The target was the bacterial damage-inducible protein DinB.

Target sequence: MSGRTLFSRMARNNAWANATLLGAVCQLPQAAFDAPRTGFFPSLRLTLGHVWLVDLFYLDALERGGRGRAIFSEETEPETAHALRDLQAAADARLVAYCDRGVPPDATVSVDWRGGPATETVEDVLLHLFQHQVHHRGQAHAMLSGTAVPPPPLDEFFPAFGRAPTAEEYLR

Starting nanobody sequence, numbered sequentially along the chain: QLQLVESGGGLVQAGGSMRLSCAASRNIKLYILGWHRQAPGKQRELVAKIAKTTAYYADSVKGRFTISRDNTKNTVYLQMNSLKVEDTAVYYCAALNYYIPETYWGQGTQVTVSS

Predicted structure:
């Protein structure tokens, strides 16, 4: 716990929150995962699939992988919640490993935006990734209220009082 | 700007079929495409949406309507079969960028189903 950067700690929270949410989503029958629902995106599958695809895009930029927006034509959201859970967990582990390297926050990367590549700080890309994750996790969490699977708490991670037992593995 | 132009609407007898088309002014590959409708005095409602791999339908049209897309022609279609008088509405084409959310709407095309 001691000696970790704020980004390393946020990446662990992100991994825990996704594992917790997708653990609940995996209890749904396929029809419920695919079902049309009120929301910005039309289903749990498309909401959470969008998050994973956008994470790949940011991870690629952070890792200087050079794929950029080609990711959006080369990758597609997985069909099942179980496949998405595994793919999201793999992306989250990559983000933790990246943040643990301690790249300076004011270092820059090229991000292949819709209007063309632009230089961004590592700090701003990471902040945007975490904000984007929380935003869409909230949308998917709300969609679970319309299913037989109750939305799990996603906020009991950092404070020791009341911390989810499953969070301990991610804090080490 | 993405522009969307619907065509194919008109008058059809109950039990009949009709195909709506929506031409987009640029590449639609990265968009969730959809059809909404608004009957007189009613709120606009989703009819169908199509993402990369999955089509989604309102319960009222499942089994009767089929949404499809042709990315090479930048066009989305709505095949409407077994039409009912309650399908009478203005039908709107919609496009949502899946990666950078922006929503675009067409001007609409009238579908009138007569008994």
């Amino acid at each position: 716990m001691s000696g970790r950067t704020l980004f390393s700690r946020m990446a662990r929270n992100n991994a825990w929150a996704n594992a917790t949410l997708l653990g609940a989503v995996c209890q749904l029958p396929q029809a419920a995962f695919d079902a049309p629902r009120t929301g910005f995106f039309p289903s749990l599958r498309l909401t959470l699939g969008h998050v994973w695809l956008v994470d790949l895009f940011y991870l690629d930029a952070l890792e200087r992988g050079g794929r950029g927006r080609a990711i959006f034509s080369e990758e597609t959201e997985p069909e099942t919640a179980h496949a998405l859970r595994d793919l999201q967990a793999a992306a989250d582990a990559r983000l933790v490993a990246y943040c643990d390297r301690g790249v300076p926050p004011d270092a820059t990367v090229s991000v292949d935006w819709r209007g063309g590549p632009a230089t961004e700080t590592v700090e701003d890309v990471l902040l945007h990734l975490f904000q984007h994750q929380v935003h869409h996790r909230g949308q998917a969490h709300a969609m679970l209220s319309g299913t037989a699977v109750p939305p799990p708490p996603l906020d009991e991670f950092f404070p020791a009082f009341g911390r989810a037992p499953t969070a301990e593995e991610y804090l080490r | 700007q993405l522009q969307l132009v619907e065509s194919g609407g008109g008058l059809v007898q109950a039990g009949g079929s009709m195909r709506l088309s929506c031409a987009a002014s640029r590449n639609i590959k990265l968009y969730i495409l959809g059809w909404h409708r608004q009957a007189p005095g009613k709120q606009r409602e989703l009819v169908a949406k199509i993402a990369k791999t999955t089509a989604y339908y309102a319960d009222s049209v499942k089994g009767r309507f089929t949404i499809s897309r042709d990315n090479t022609k930048n066009t989305v279609y709505l095949q409407m079969n077994s039409l009912k008088v309650e399908d009478t509405a203005v039908y709107y084409c919609a496009a949502l960028n899946y990666y950078i959310p922006e929503t675009y709407w067409g001007q609409g095309t009238q579908v009138t189903v007569s008994s």

All structures and effects on binding described here were computational predictions, not measurements.

## Variant 1: position 101

The edit was P to M at position 101, in the binder's CDR3 loop, where proline rested against target F40. The variant was predicted to bind less strongly than the starting design, which remained the running best. It could not be placed reliably on the target. Proline's ring restricts the backbone, so flexible methionine may have loosened the loop.

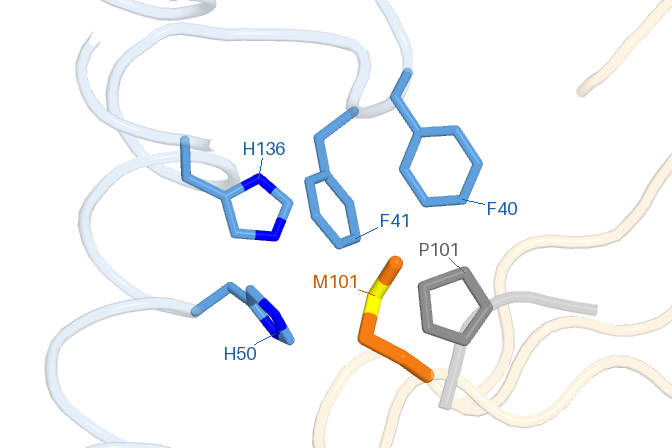
P to M at position 101, with the old side chain in gray, the new one in orange, and target F40, F41, H50 and H136 in blue. Only one of the repeated predictions is pictured each time, with dashes for its possible hydrogen bonds; the discussion ignores those that don't recur across predictions.

## Variant 2: position 98

Y to R at position 98 replaced a CDR3 tyrosine that touched target F41, L46, H50 and L53. It also hydrogen-bonded to the backbone of target L46 and H50, and through its own backbone to H50. The edit was computed to be unfavorable for binding. No dependable binding geometry emerged, but a positive charge plausibly suited these largely nonpolar neighbors poorly.

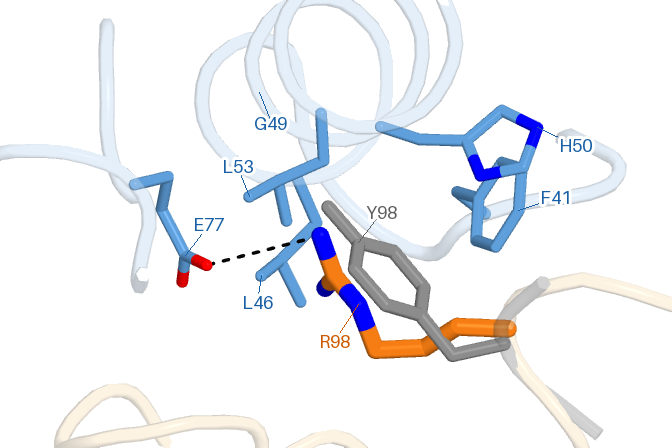
Y to R at position 98, with target F41, L46, H50 and L53.

## Variant 3: position 99

Y to K at position 99 removed a CDR3 ring that lay against target L53 and F72, along with a hydrogen bond to the F72 backbone. Predicted affinity decreased relative to the running best. The lysine's contacts were uncertain, though a charged, flexible chain was probably a poor substitute for a ring beside two hydrophobic residues.

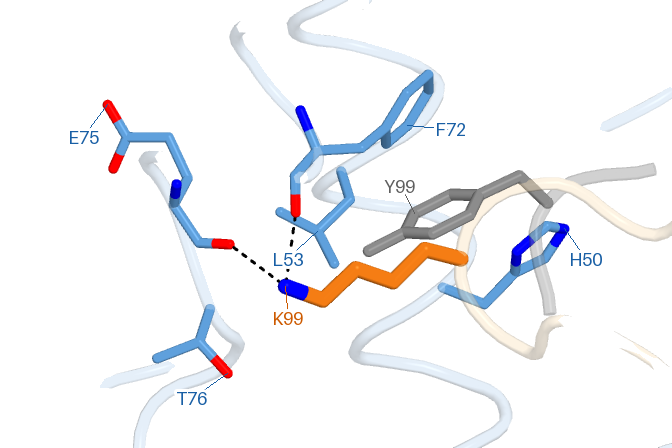
Y to K at position 99, with target H50, L53 and F72.

## Variant 4: position 98

Y to N at position 98 put a small amide in place of the ring contacting target F41, L46, H50 and L53. The variant was expected to bind less strongly. Its position on the target was unresolved. Asparagine can form hydrogen bonds, but it may have offered too little nonpolar surface.

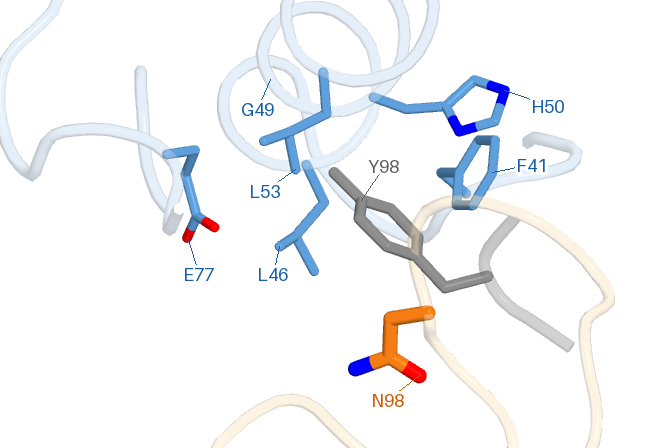
Y to N at position 98, with target F41, L46, H50 and L53.

## Variant 5: position 100

I to P at position 100 changed a CDR3 residue that leaned on target R114. The edit was modelled as unfavorable for binding. No trustworthy complex was obtained. A proline directly before binder P101 could have distorted the loop while reducing the side chain's reach.

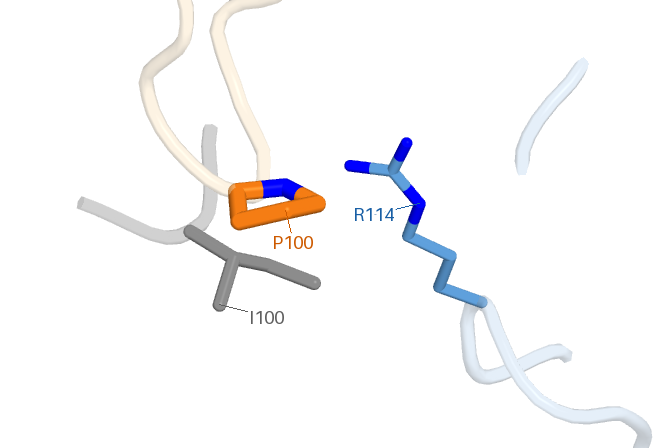
I to P at position 100, with target R114.

## Variant 6: position 100

I to V at position 100 trimmed one carbon from the side chain touching target R114. Against the running best, computed affinity fell. The variant had no well-defined placement, but the result of so conservative an edit suggested that side-chain size mattered here.

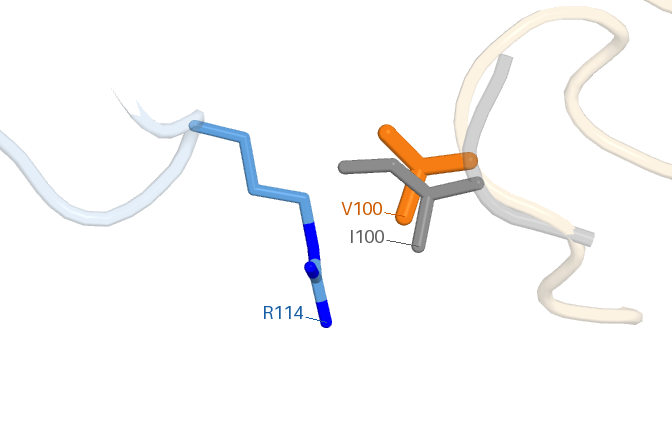
I to V at position 100, with target R114.

## Variant 7: position 52

K to I at position 52 replaced a CDR2 lysine that only grazed target E75, T76 and E77. The variant was predicted to bind more weakly. Its contacts could not be assigned with confidence. Opposite charges attract without close packing, so isoleucine may have forfeited an attraction to the two glutamates.

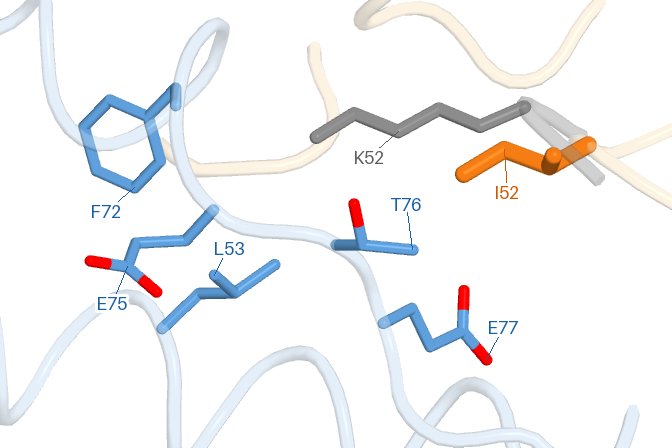
K to I at position 52, with target F72, E75, T76 and E77.

## Variant 8: position 52

K to Y at position 52 substituted an aromatic ring for the same lysine at the edge of target E75, T76 and E77. The edit was unfavorable for predicted binding. The bound arrangement was uncertain, but tyrosine's hydroxyl presumably could not stand in for a positive charge near this acidic stretch.

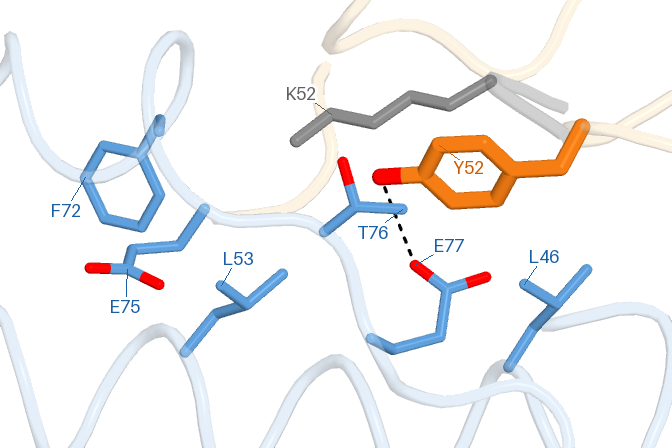
K to Y at position 52, with target L46, E75, T76 and E77.

## Variant 9: position 56

Y to L at position 56 exchanged a CDR2 tyrosine that contacted target D34, P36, S43 and L46. Predicted affinity increased, and the variant became the running best. Leucine lay against target R37 and T38 instead. The changed partners suggested that the smaller side chain let CDR2 settle differently against this target loop.

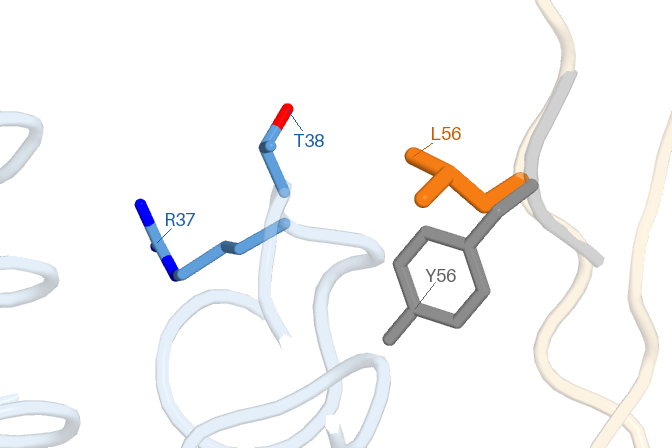
Y to L at position 56, with the old binder laid onto the new pose beside target R37 and T38.

## Variant 10: position 98

Y to M at position 98 was made with binder L56 in place. Here the tyrosine touched target F41, L46 and H50 and retained its hydrogen bonds to the latter two. The variant was predicted to bind far more strongly, and the edit was carried forward.

Methionine kept the contact with target F41 and the hydrogen bond from the binder backbone to H50. Elsewhere, binder Y99 gained contact with target H50, and binder I100 regained contact with target R114. A slender, nonpolar side chain may have let the whole loop seat better, without the charge of arginine or the polarity of asparagine. The tyrosine's side-chain hydrogen bonds appeared dispensable.

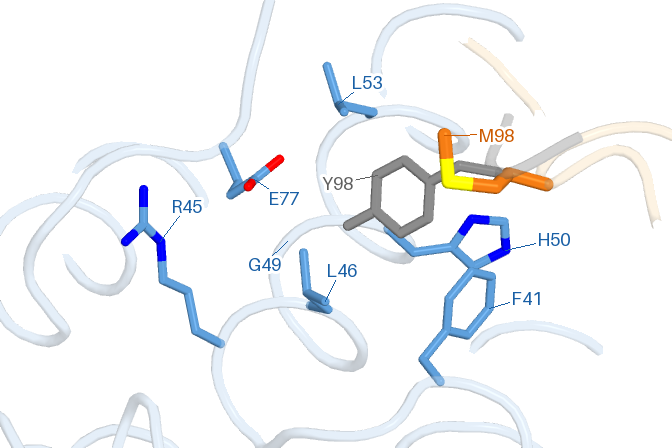
Y to M at position 98, with target F41, L46, H50 and L53.

## Variant 11: position 99

Y to H at position 99 altered a ring that now nestled among target H50, L53, V54 and F72. Modelled affinity dropped sharply from that of the running best. No reliable structure of the complex resulted. As with lysine, the likely cost was the loss of a broad, mostly hydrophobic surface against the target's helices.

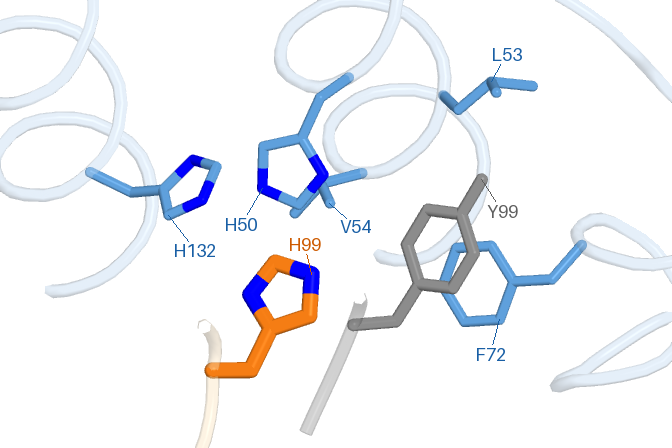
Y to H at position 99, laid onto the earlier design's pose beside target H50, L53, V54 and F72.

## Variant 12: position 49

K to W at position 49 replaced a CDR2 lysine that hydrogen-bonded to the backbone of target G39 and F40. The variant was expected to bind far less strongly. Where it would sit was unclear. Lysine's flexible chain can bring its amino group to backbone carbonyls, an arrangement that bulky, rigid tryptophan probably could not reproduce.

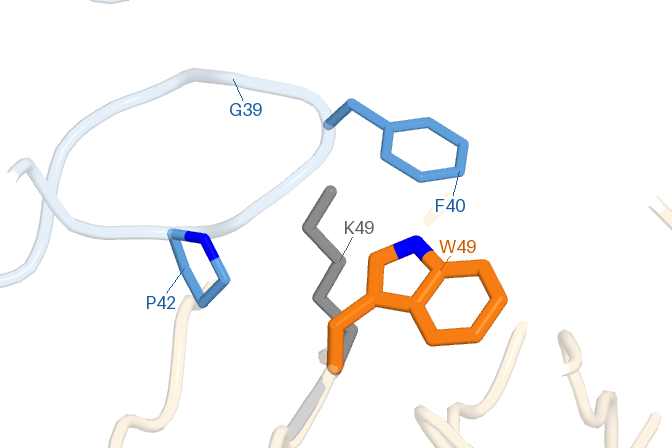
K to W at position 49, laid onto the earlier design's pose beside target G39, F40 and P42.

## Variant 13: position 30

L to V at position 30 shortened a CDR1 side chain that rested on target F72. The edit was computed to be highly unfavorable for binding. Valine made only glancing contact with that ring, suggesting that leucine's extra length was needed to cover it.

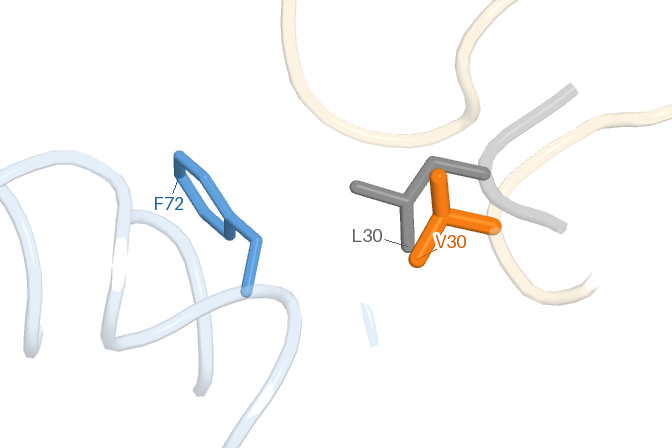
L to V at position 30, with target F72.

## Variant 14: position 29

K to L at position 29 removed the charge from a CDR1 residue in marginal contact with target S73. Predicted affinity decreased greatly compared with the running best. The variant could not be positioned with confidence, and the lysine's faint contact did not explain so large an effect.

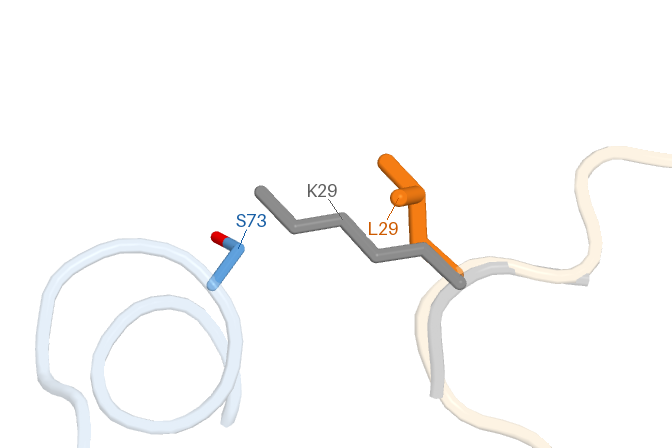
K to L at position 29, laid onto the earlier design's pose beside target S73.

## Variant 15: position 100

I to F at position 100 introduced an aromatic ring where isoleucine touched only target R114. The variant was predicted to bind more strongly and became the running best. Phenylalanine kept that contact and also reached target F57, R69, F72 and W113, although binder L56 lost contact with target T38. The larger ring probably filled a space lined by aromatic and arginine side chains, both good partners for an aromatic face.

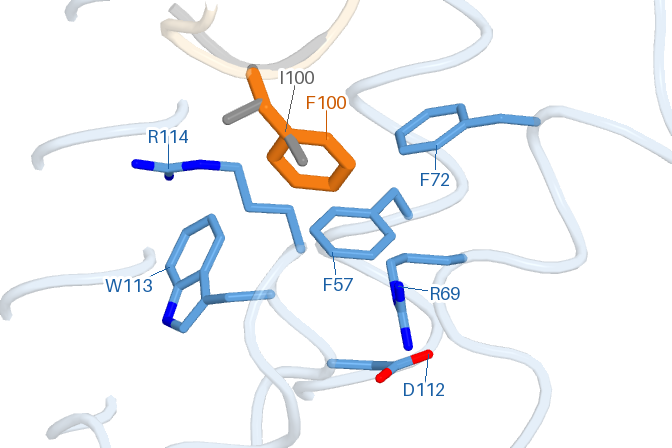
I to F at position 100, with target F57, R69, F72, W113 and R114.

## Variant 16: position 100

F to L at position 100 placed an aliphatic side chain where the ring met target F57, R69, F72, W113 and R114. The edit was modelled as unfavorable for binding. Leucine retained these partners except F57, and binder Y99 lost contact with target V54. Hydrophobicity alone seemed unable to replace phenylalanine's reach and flat shape.

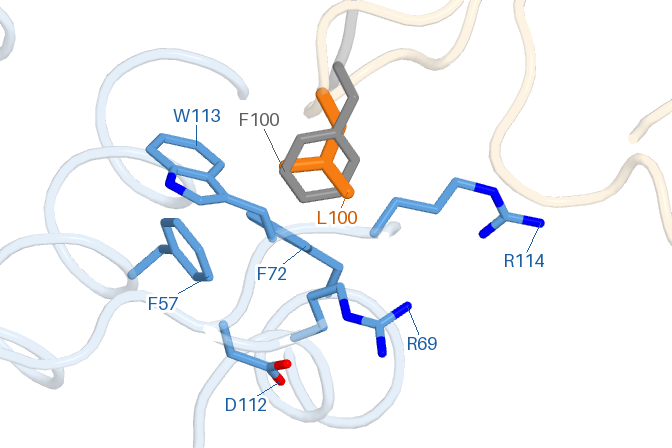
F to L at position 100, with target F57, R69, F72, W113 and R114.

## Variant 17: position 100

F to H at position 100 substituted a smaller, polar ring for the one contacting the same aromatic and arginine residues of the target. Computed affinity fell far below that of the running best, so binder F100 was retained. Histidine touched only target R114. Aromatic character was apparently insufficient without hydrophobic bulk, consistent with the milder loss for leucine.

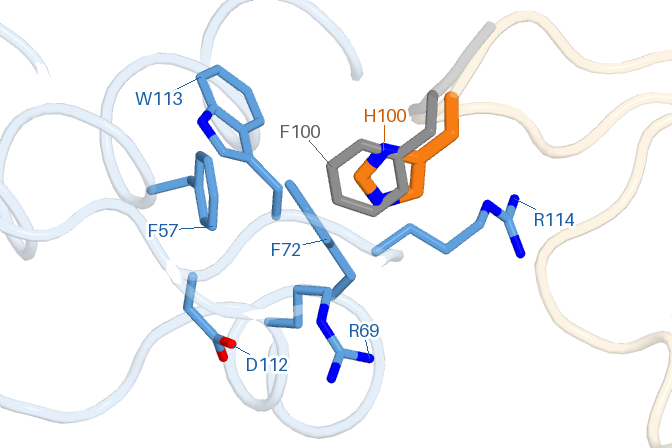
F to H at position 100, with target F57, R69, F72, W113 and R114.

## Final design and target preferences

The best design overall was variant 15, which combined Y to L at position 56, Y to M at position 98 and I to F at position 100. It was predicted to bind far more strongly than the starting design, and its interface was modelled with confidence.

Final sequence: QLQLVESGGGLVQAGGSMRLSCAASRNIKLYILGWHRQAPGKQRELVAKIAKTTALYADSVKGRFTISRDNTKNTVYLQMNSLKVEDTAVYYCAALNMYFPETYWGQGTQVTVSS

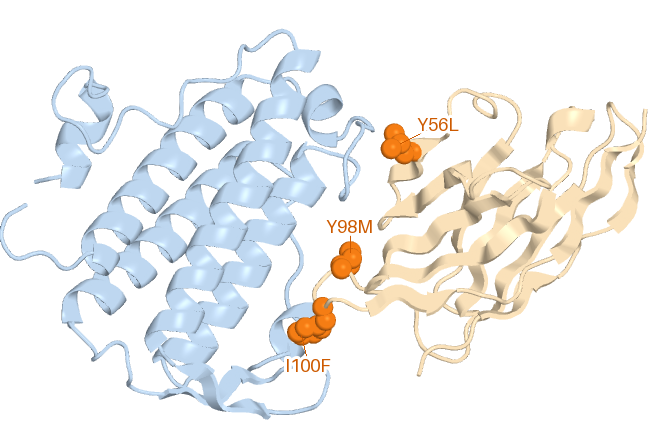
The whole final complex, with the target in pale blue, the binder in pale orange and the side chains that differ from the start as orange spheres.

The predictions favored a hydrophobic CDR3 at the heart of the interface: flexible M98 against target F41, broad Y99 against target H50, L53, V54 and F72, and a large nonpolar ring, F100, among target F57, R69, F72, W113 and R114. Outside CDR3, they preferred leucine to valine at position 30, beside target F72, and leucine to tyrosine at position 56, which finally lay against target P36 and R37.

They also favored keeping lysines around this core. Binder K49 hydrogen-bonded to the backbone of target G39 and F40, and in the final design binder K52 formed a salt bridge with target E77 and a hydrogen bond to T76. Binder K29 and P101 each fared better than the one replacement tried, although the final contacts did not show why. Binder I32 and L96 against target F40, and binder E102 in a salt bridge with target R114, were part of the interface but were never varied.

On these predictions, the edits to avoid were charged or small polar side chains at positions 98 and 99, smaller or more polar ones at position 100, a shorter one at position 30, and hydrophobic or aromatic replacements for the lysines at positions 29, 49 and 52.